Antibody variants against a zinc finger protein

The target is a zinc finger protein, or possibly one domain of it: MSGIVVVYELDRPAAAHTSPPGPSGAERLPRRVHAVPTAPGRPDAAGPRTLCGKDTFAMEPARWTPSEHAGAPWYPAEYASVVCPECDAVMEV

The site is mostly loops, with some strand and helix, and mixes hydrophobic and charged side chains. The binder is an antibody Fv that starts as: VH: QVQLQESGPGLVKPSETLSLTCTVSGFSVSRSDWHWVRQAPGKGLEWLGVIFSNGSTNYNTPFTSRLTISVDTSKNQFSLKLSSVTAADTAVYYCARNHNYALDHWGQGTLVTVSS VL: EIVLTQSPDFQSVTPKEKVTITCRASQSVFRVLHWYQQKPDQSPKLLIKHAKNLQSGIPSRFSGSGSGTDFTLTINSLEAEDAATYYCQQFYNLTLTFGQGTKLEIK

A model of the two together, with the target as the first chain:
Amino acid sequence: MSGIVVVYELDRPAAAHTSPPGPSGAERLPRRVHAVPTAPGRPDAAGPRTLCGKDTFAMEPARWTPSEHAGAPWYPAEYASVVCPECDAVMEV
Amino acid sequence: QVQLQESGPGLVKPSETLSLTCTVSGFSVSRSDWHWVRQAPGKGLEWLGVIFSNGSTNYNTPFTSRLTISVDTSKNQFSLKLSSVTAADTAVYYCARNHNYALDHWGQGTLVTVSS
Amino acid sequence: EIVLTQSPDFQSVTPKEKVTITCRASQSVFRVLHWYQQKPDQSPKLLIKHAKNLQSGIPSRFSGSGSGTDFTLTINSLEAEDAATYYCQQFYNLTLTFGQGTKLEIK
């Protein structure tokens, strides 16, 4: 699946400072998982729009890529419950 | 109801700049991505480029040195400038809205003739 | 560049018959492929989005299928008003391309 990356809509906005709090700080978790065509000329970077049409500016790029997991779904299995249904319908083969 | 309408001169001299404006009504120009497409007489559809809502652009390769697409949010318009035109640039020019990678709304088209 | 190749370039058809138009992409676009109808002296009109999703107001005799590289537009009972040029389109890689078009005429 070259030409596609995965991005996360997180459960809260990024804080003003990006350092996590000390050990008691909570990690932001994916609220929604989207598929995104790569940026023109940047094969590892998310393009500006998800397949469902959302702006990727505030989304978190996943370290997981579909091209490295042939035969699996286009998304990490642990986030199956929060996959964007519009992106999933487009990725259907 | 979203409507798009192209406007601009119908006749442009060779070597000059073709300039067109698309007026958007019923929808904010800042909330979508917008395309220019042209069609030479008797020919197929040819994509020129897109401007994204964040202001970035992507142009079809043959036009990268001559084409500028821009947005004027105060007038709810986006525009096309194509420099150094020749007779090969004679076409009907369409503006169109992007929705989920498809062009769901089109203007009526405007014929631009490049002639001395 | 993703090249879209349509077949046939031209077809003369009898009303009430089934018409099939194909579009082949030079590389996979998954289901991100769309179909347009253009009648003479009119703007193109979106018929089908994402391979098979029929747009509002489009007659049910139109249908689409396919994924990956091979796509089909079908008109199940051709009517005289369907005489037009049909185009497939992709924007999957953020560089938009159209197929070369298929012109349908009524016999």
């Amino acid at each position: 699946m070259s030409g596609i990356v995965v991005v996360y809509e997180l459960d809260r906005p990024a804080a003003a400072h990006t350092s996590p709090p000390g050990p008691s700080g909570a990690e932001r978790l994916p609220r929604r998982v989207h598929a995104v065509p790569t940026a023109p000329g940047r094969p590892d970077a998310a393009g500006p729009r998800t397949l469902c049409g959302k702006d990727t500016f505030a989304m978190e790029p996943a370290r997981w890529t579909p091209s490295e997991h042939a035969g699996a779904p286009w998304y990490p299995a642990e986030y199956a419950s929060v996959v964007c249904p519009e992106c999933d319908a487009v990725m259907e083969v | 109801q979203v409507q798009l309408q192209e406007s601009g001169p119908g006749l442009v001299k060779p070597s000059e700049t073709l300039s067109l404006t698309c007026t958007v009504s019923g929808f904010s120009v800042s909330r979508s991505d917008w395309h220019w497409v042209r069609q030479a007489p008797g020919k197929g559809l040819e994509w020129l480029g897109v401007i994204f809502s964040n202001g970035s652009t992507n142009y079809n390769t043959p036009f990268t040195s001559r084409l500028t697409i821009s947005v004027d949010t105060s007038k709810n318009q986006f525009s096309l400038k194509l420099s150094s035109v020749t007779a090969a640039d004679t076409a009907v020019y369409y503006c169109a809205r992007n929705h989920n990678y498809a062009l769901d709304h089109w203007g009526q088209g405007t014929l631009v003739t490049v002639s001395s | 560049e993703i090249v879209l190749t349509q077949s046939p370039d031209f077809q003369s058809v009898t009303p009430k018959e089934k018409v099939t138009i194909t579009c082949r992409a030079s590389q996979s676009v998954f289901r991100v492929l769309h179909w347009y109808q253009q009648k003479p002296d009119q703007s193109p009109k979106l018929l089908i989005k994402h391979a098979k999703n029929l747009q509002s107001g489009i007659p049910s005799r139109f249908s689409g299928s396919g994924s990956g590289t091979d796509f089909t537009l079908t008109i199940n009972s051709l009517e005289a008003e369907d005489a037009a040029t049909y185009y497939c389109q992709q924007f999957y890689n953020l560089t938009l391309t159209f197929g070369q078009g298929t012109k349908l005429e009524i016999k």

Every structure and binding outcome here is computed rather than measured. Numbering runs sequentially along each chain. Each variant is made from and compared with the current lead, the best design so far.

1. Is light-chain R31->N, in CDR-L1, a predicted improvement or a regression? A large regression. Arginine packs against target V90 and E92, forms a salt bridge with E92 and hydrogen-bonds to the backbone of A89 and V90. The asparagine variant has no reliable pose. Losing the charge may contribute, but need not explain the whole drop.

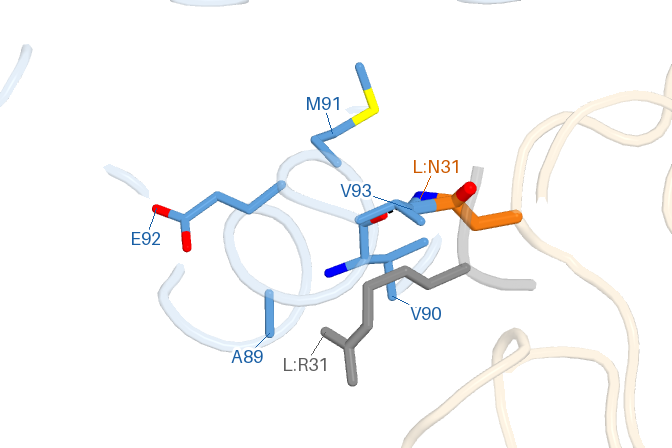
Light-chain R31->N, with the old side chain gray, the new one orange and target residues A89 to V93 blue. These views use one predicted model apiece and draw its polar contacts as dashes; the text goes by what most predictions agree on, which may be fewer bonds.

2. Do heavy-chain F52->H and S53->R, with light-chain R31->W, leave predicted affinity intact? No, it drops sharply. In the current lead's CDR-H2, F52 rests on target P48 and S53 hydrogen-bonds to target R49. The new arginine might repel R49, and tryptophan might crowd target V90, but the pose is uncertain and no single edit can be blamed.

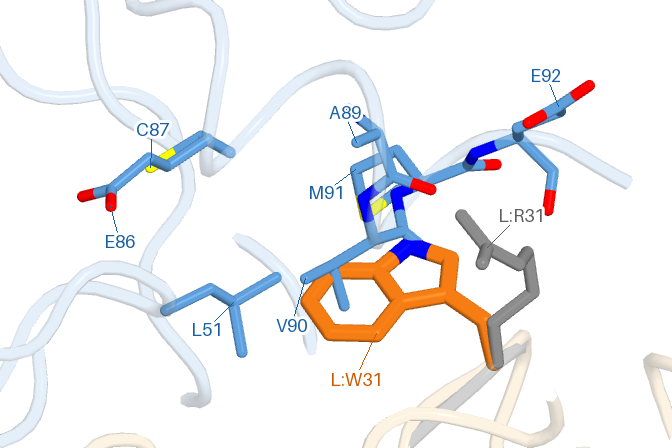
Light-chain R31->W, laid onto the earlier pose, near target A89, V90 and E92.

3. Does heavy-chain Y101->I, in CDR-H3, hurt or help modelled binding? It hurts. Tyrosine lies against target P37, T50 and L51 and hydrogen-bonds to the R49 backbone. Isoleucine cannot be placed with confidence. It is hydrophobic, but probably a poor substitute for a flat ring bearing a hydroxyl.

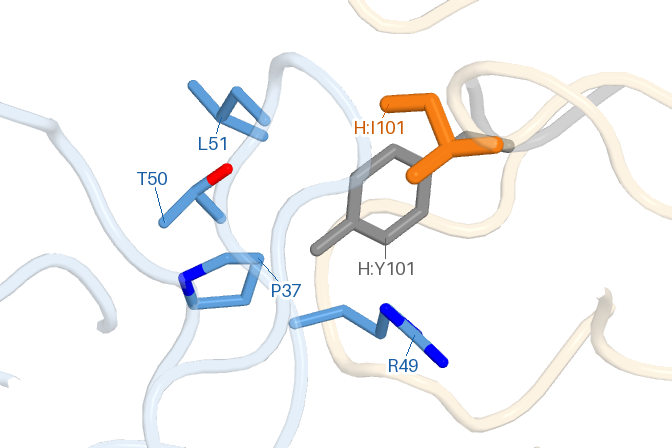
Heavy-chain Y101->I beside target P37, R49, T50 and L51.

4. For computed binding, is heavy-chain D33->N a step forward or back? A long step back. This CDR-H1 aspartate forms a salt bridge with target R49, and the variant yields no dependable complex. Asparagine is similar in size but neutral, which suggests that the charge matters.

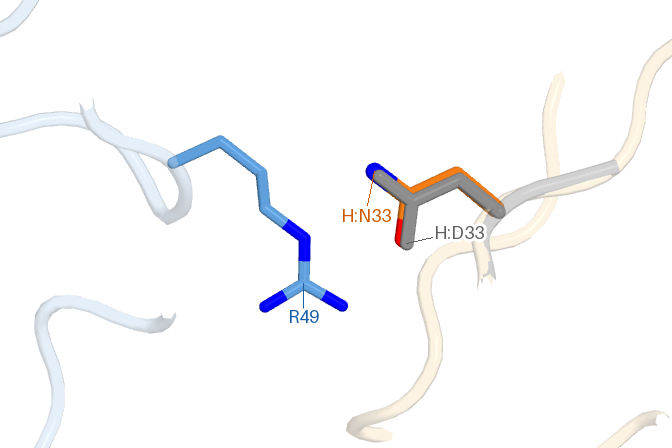
Heavy-chain D33->N, laid onto the earlier pose, with target R49.

5. Does heavy-chain N100->K leave predicted affinity unchanged? No, it increases. The CDR-H3 asparagine only grazes target L51, C52 and G53. Lysine packs against target C52 and E86 and makes a salt bridge with E86, so its reach and charge probably explain the gain. This variant becomes the current lead.

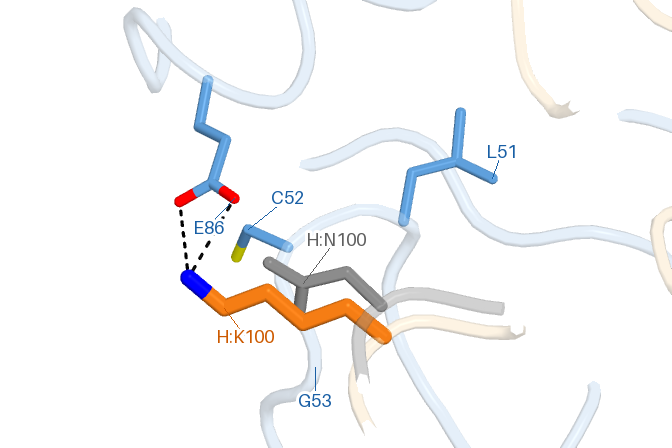
Heavy-chain N100->K beside target L51, C52, G53 and E86.

6. Is heavy-chain D33->E expected to hurt or help binding? It hurts badly. Glutamate keeps the charge that pairs with target R49, yet no trustworthy pose emerges. Taken with the asparagine result, this suggests that the salt bridge needs both a negative charge and aspartate's shorter length.

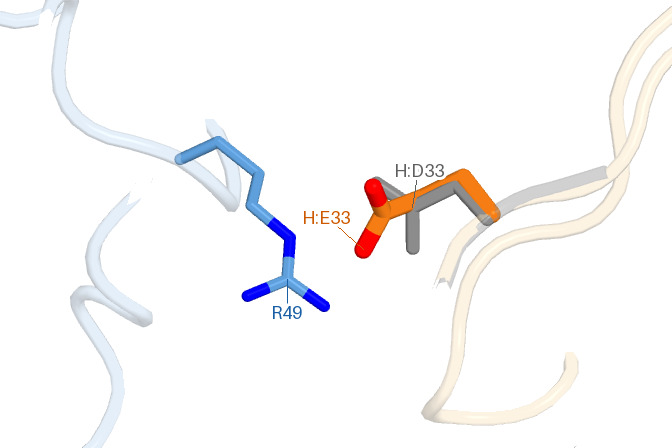
Heavy-chain D33->E, laid onto the earlier pose, with target R49.

7. Is heavy-chain K100->Q, with light-chain R31->S and Y92->V, a predicted improvement or a regression? A large improvement. Glutamine trades the salt bridge with target E86 for a hydrogen bond to the target C52 backbone. Serine loses the salt bridge with target E92 but keeps the packing on V90 and the hydrogen bonds to both residues' backbones. In CDR-L3, valine only brushes target I4 and P37, where tyrosine packs, while light-chain L94 shifts from target P48 to P37. These contacts do not readily explain so large a gain, and no edit can be credited alone. All three enter the current lead.

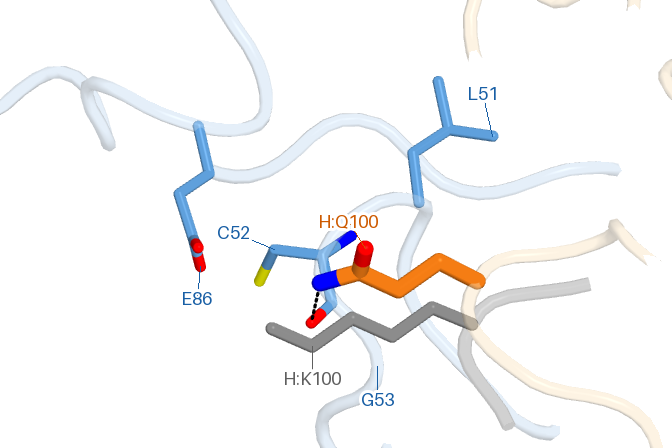
Heavy-chain K100->Q beside target L51, C52, G53 and E86.

8. Does heavy-chain A102->P leave modelled affinity intact? No, it falls steeply. Alanine has no consistent contact with the target, and the variant's pose is unresolved. Proline restricts the backbone and lacks an amide hydrogen, so it may distort CDR-H3 next to heavy-chain Q100 and Y101.

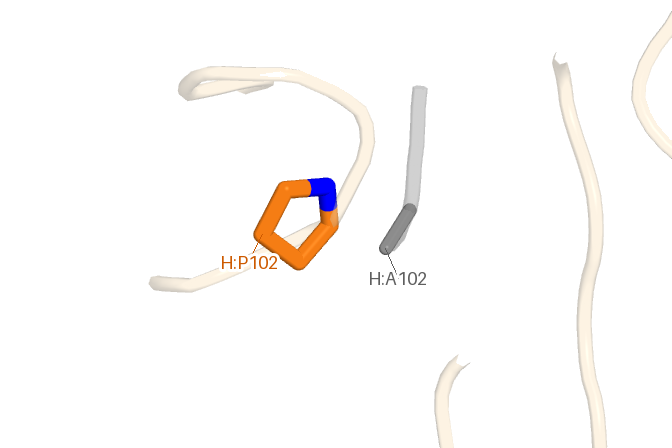
Heavy-chain A102->P, with no target residue close enough to draw.

9. Do light-chain F30->T, F91->W and L94->K together hurt or help predicted binding? They hurt greatly. In CDR-L1, F30 covers target I4 and M91. In CDR-L3, L94 meets target P37 and P40, while F91 makes no lasting contact. Polar replacements may spoil this hydrophobic packing, but the pose is unreliable and the three effects cannot be separated.

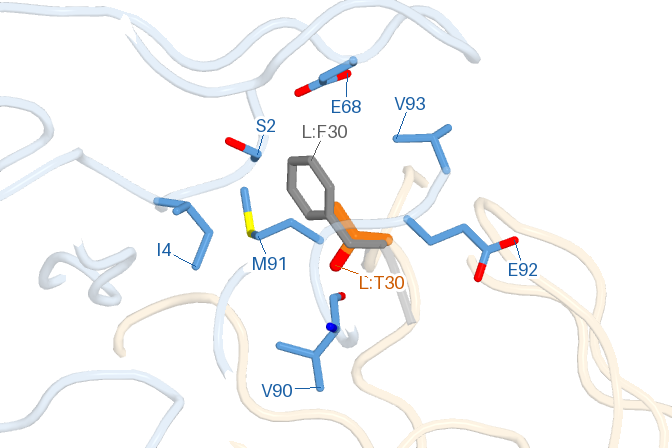
Light-chain F30->T, laid onto the earlier pose, near target I4, M91 and V93.

10. Is heavy-chain Y101->A a gain or a loss in computed binding? A large loss, with no convincing pose. A methyl group presumably cannot span target P37 and L51 as the ring does, and it offers no side-chain hydrogen bond to the target R49 backbone.

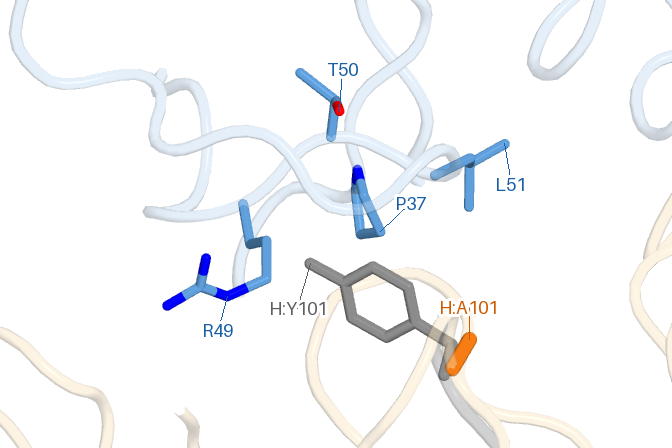
Heavy-chain Y101->A, laid onto the earlier pose, near target P37, R49 and L51.

11. Does light-chain Q27->M leave predicted affinity intact? Yes, it is about the same. This CDR-L1 glutamine has no regular partner on the target, and methionine merely skims target S2, so the position seems peripheral. Heavy-chain D33 also loses its packing against target R49, at no apparent net cost. The edit is not kept.

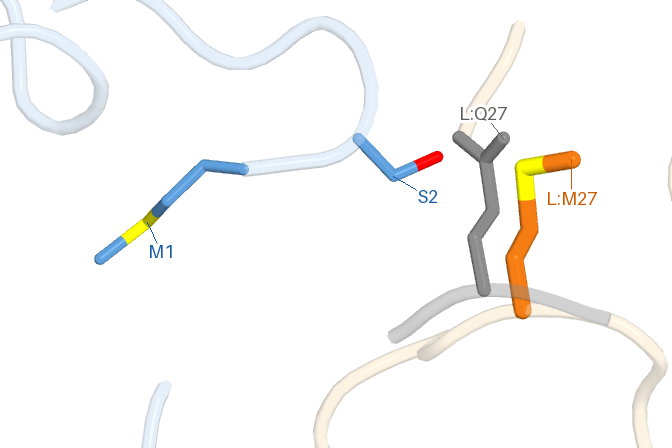
Light-chain Q27->M beside target M1 and S2.

12. Does heavy-chain Q100->L hurt or help modelled binding? It hurts severely. Glutamine sits against target C52 and hydrogen-bonds to its backbone, whereas leucine's placement is uncertain. Leucine can form neither that bond nor lysine's salt bridge, which suggests that this spot needs a polar tip.

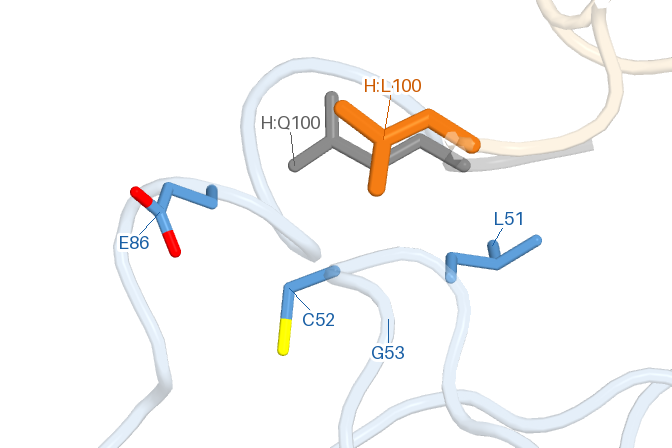
Heavy-chain Q100->L beside target L51, C52, G53 and E86.

13. Is heavy-chain Q100->S, with light-chain L94->G and T95->R, a predicted improvement or a regression? A large regression, without a credible pose. Serine may be too short to reach target C52, and glycine removes the side chain touching target P37 and P40. T95, in CDR-L3, has no stable contact to lose. Any of the edits could be responsible.

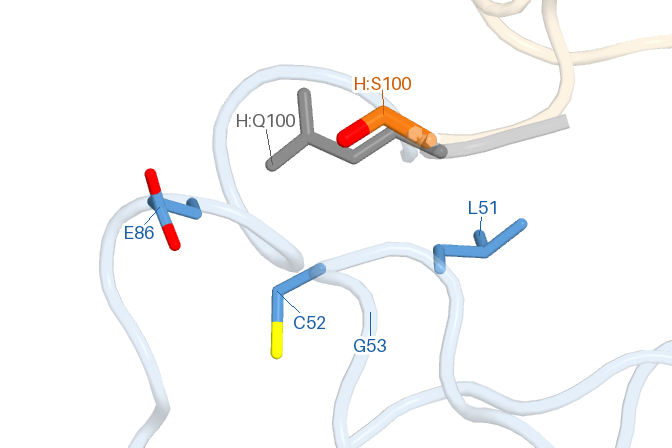
Heavy-chain Q100->S, laid onto the earlier pose, near target C52 and E86.

14. Does light-chain S31->K leave computed affinity unchanged? No, it rises. Lysine keeps serine's packing and backbone hydrogen bond with target V90. It replaces the hydrogen bond to the target E92 backbone with packing and a salt bridge to that residue, the likely source of the gain. This variant becomes the current lead.

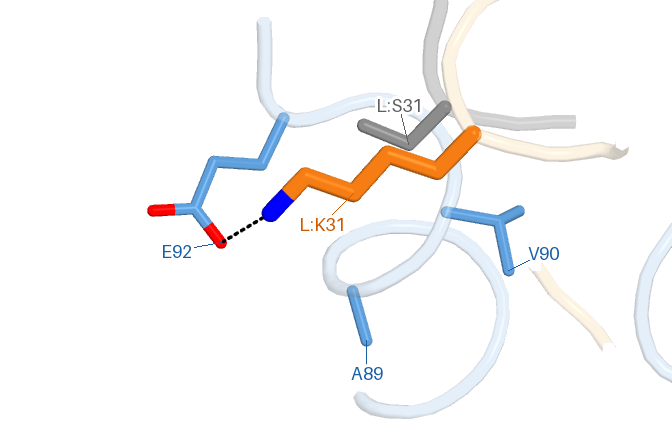
Light-chain S31->K beside target A89, V90 and E92.

15. Is light-chain K31->Y expected to hurt or help binding? It hurts a great deal, and the complex is no longer well defined. Tyrosine cannot form the salt bridge with target E92, but neither can serine, so the likelier problem is a bulky ring disturbing the backbone pairing with target V90.

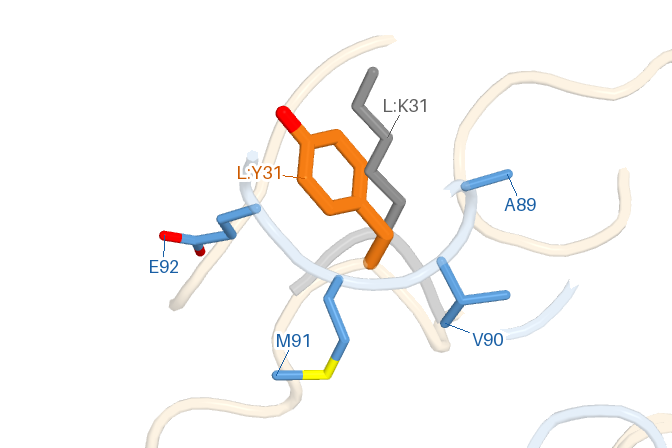
Light-chain K31->Y beside target A89, V90, M91 and E92.

16. For modelled binding, is light-chain F30->L a step forward or back? A step back. Leucine still touches target I4 and M91, as phenylalanine does, but nearby light-chain V32 loses contact with target L51. The larger ring may help seat the whole of CDR-L1.

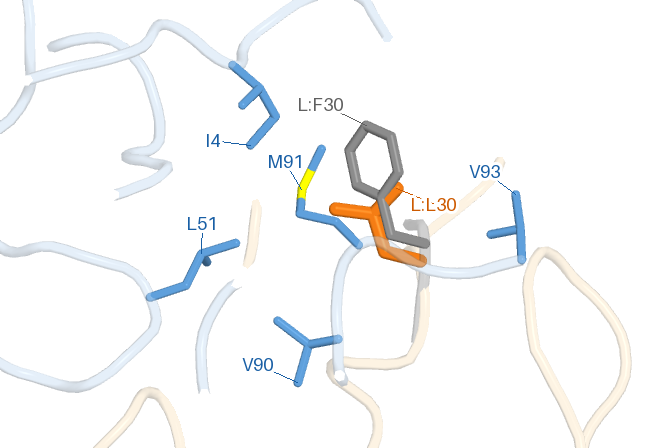
Light-chain F30->L beside target I4, L51 and M91.

17. Does heavy-chain Y101->S leave predicted affinity intact? No, it drops sharply, and the pose is in doubt. Serine retains a hydroxyl but is probably too short to reach the target R49 backbone or cover target P37 and L51.

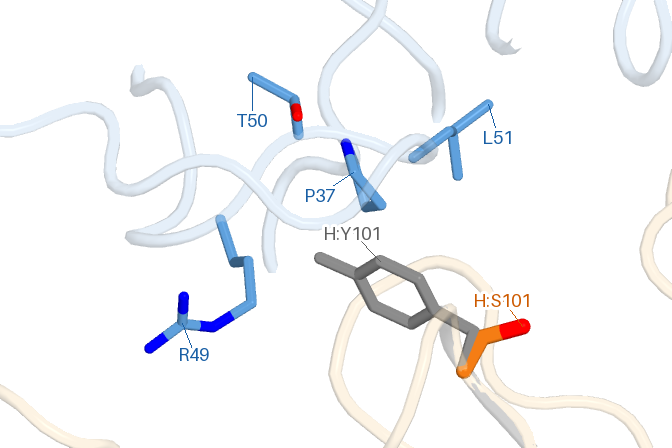
Heavy-chain Y101->S, laid onto the earlier pose, near target P37, R49 and L51.

The best design overall is variant 14: VH: QVQLQESGPGLVKPSETLSLTCTVSGFSVSRSDWHWVRQAPGKGLEWLGVIFSNGSTNYNTPFTSRLTISVDTSKNQFSLKLSSVTAADTAVYYCARNHQYALDHWGQGTLVTVSS VL: EIVLTQSPDFQSVTPKEKVTITCRASQSVFKVLHWYQQKPDQSPKLLIKHAKNLQSGIPSRFSGSGSGTDFTLTINSLEAEDAATYYCQQFVNLTLTFGQGTKLEIK

It differs from the start by heavy-chain N100->Q and light-chain R31->K and Y92->V. Its predicted binding is far better, and its interface is modelled with confidence.

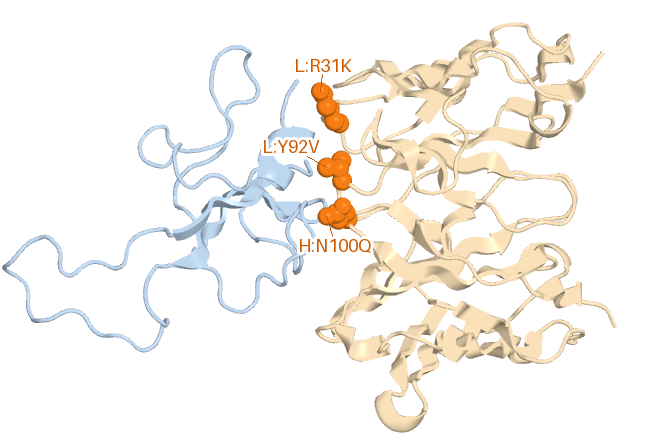
The final complex, with the target pale blue, the binder pale orange and side chains that differ from the start as orange spheres.

On the heavy chain, the predictions favor a short acid, D33, facing target R49, and an aromatic ring, Y101, across target P37 and L51. Position 100 suits a long polar side chain, and in the final design its glutamine hydrogen-bonds to both target E86 and the C52 backbone. Heavy-chain F52 and S53 add contacts with target P48 and R49, though neither is tested alone.

On the light chain, the predictions favor aromatic F30 against target I4 and M91, and a slender, positive K31 that pairs its backbone with target V90 and its charge with target E92. Serine is also tolerated there. Light-chain V32, H50, S67 and L94 add packing across target L51, V90, V93 and P37.

The predictions argue against neutralizing or lengthening heavy-chain D33, making heavy-chain 100 hydrophobic, placing proline at heavy-chain 102, removing the ring from heavy-chain Y101 or light-chain F30, and putting asparagine or a bulky aromatic at light-chain 31.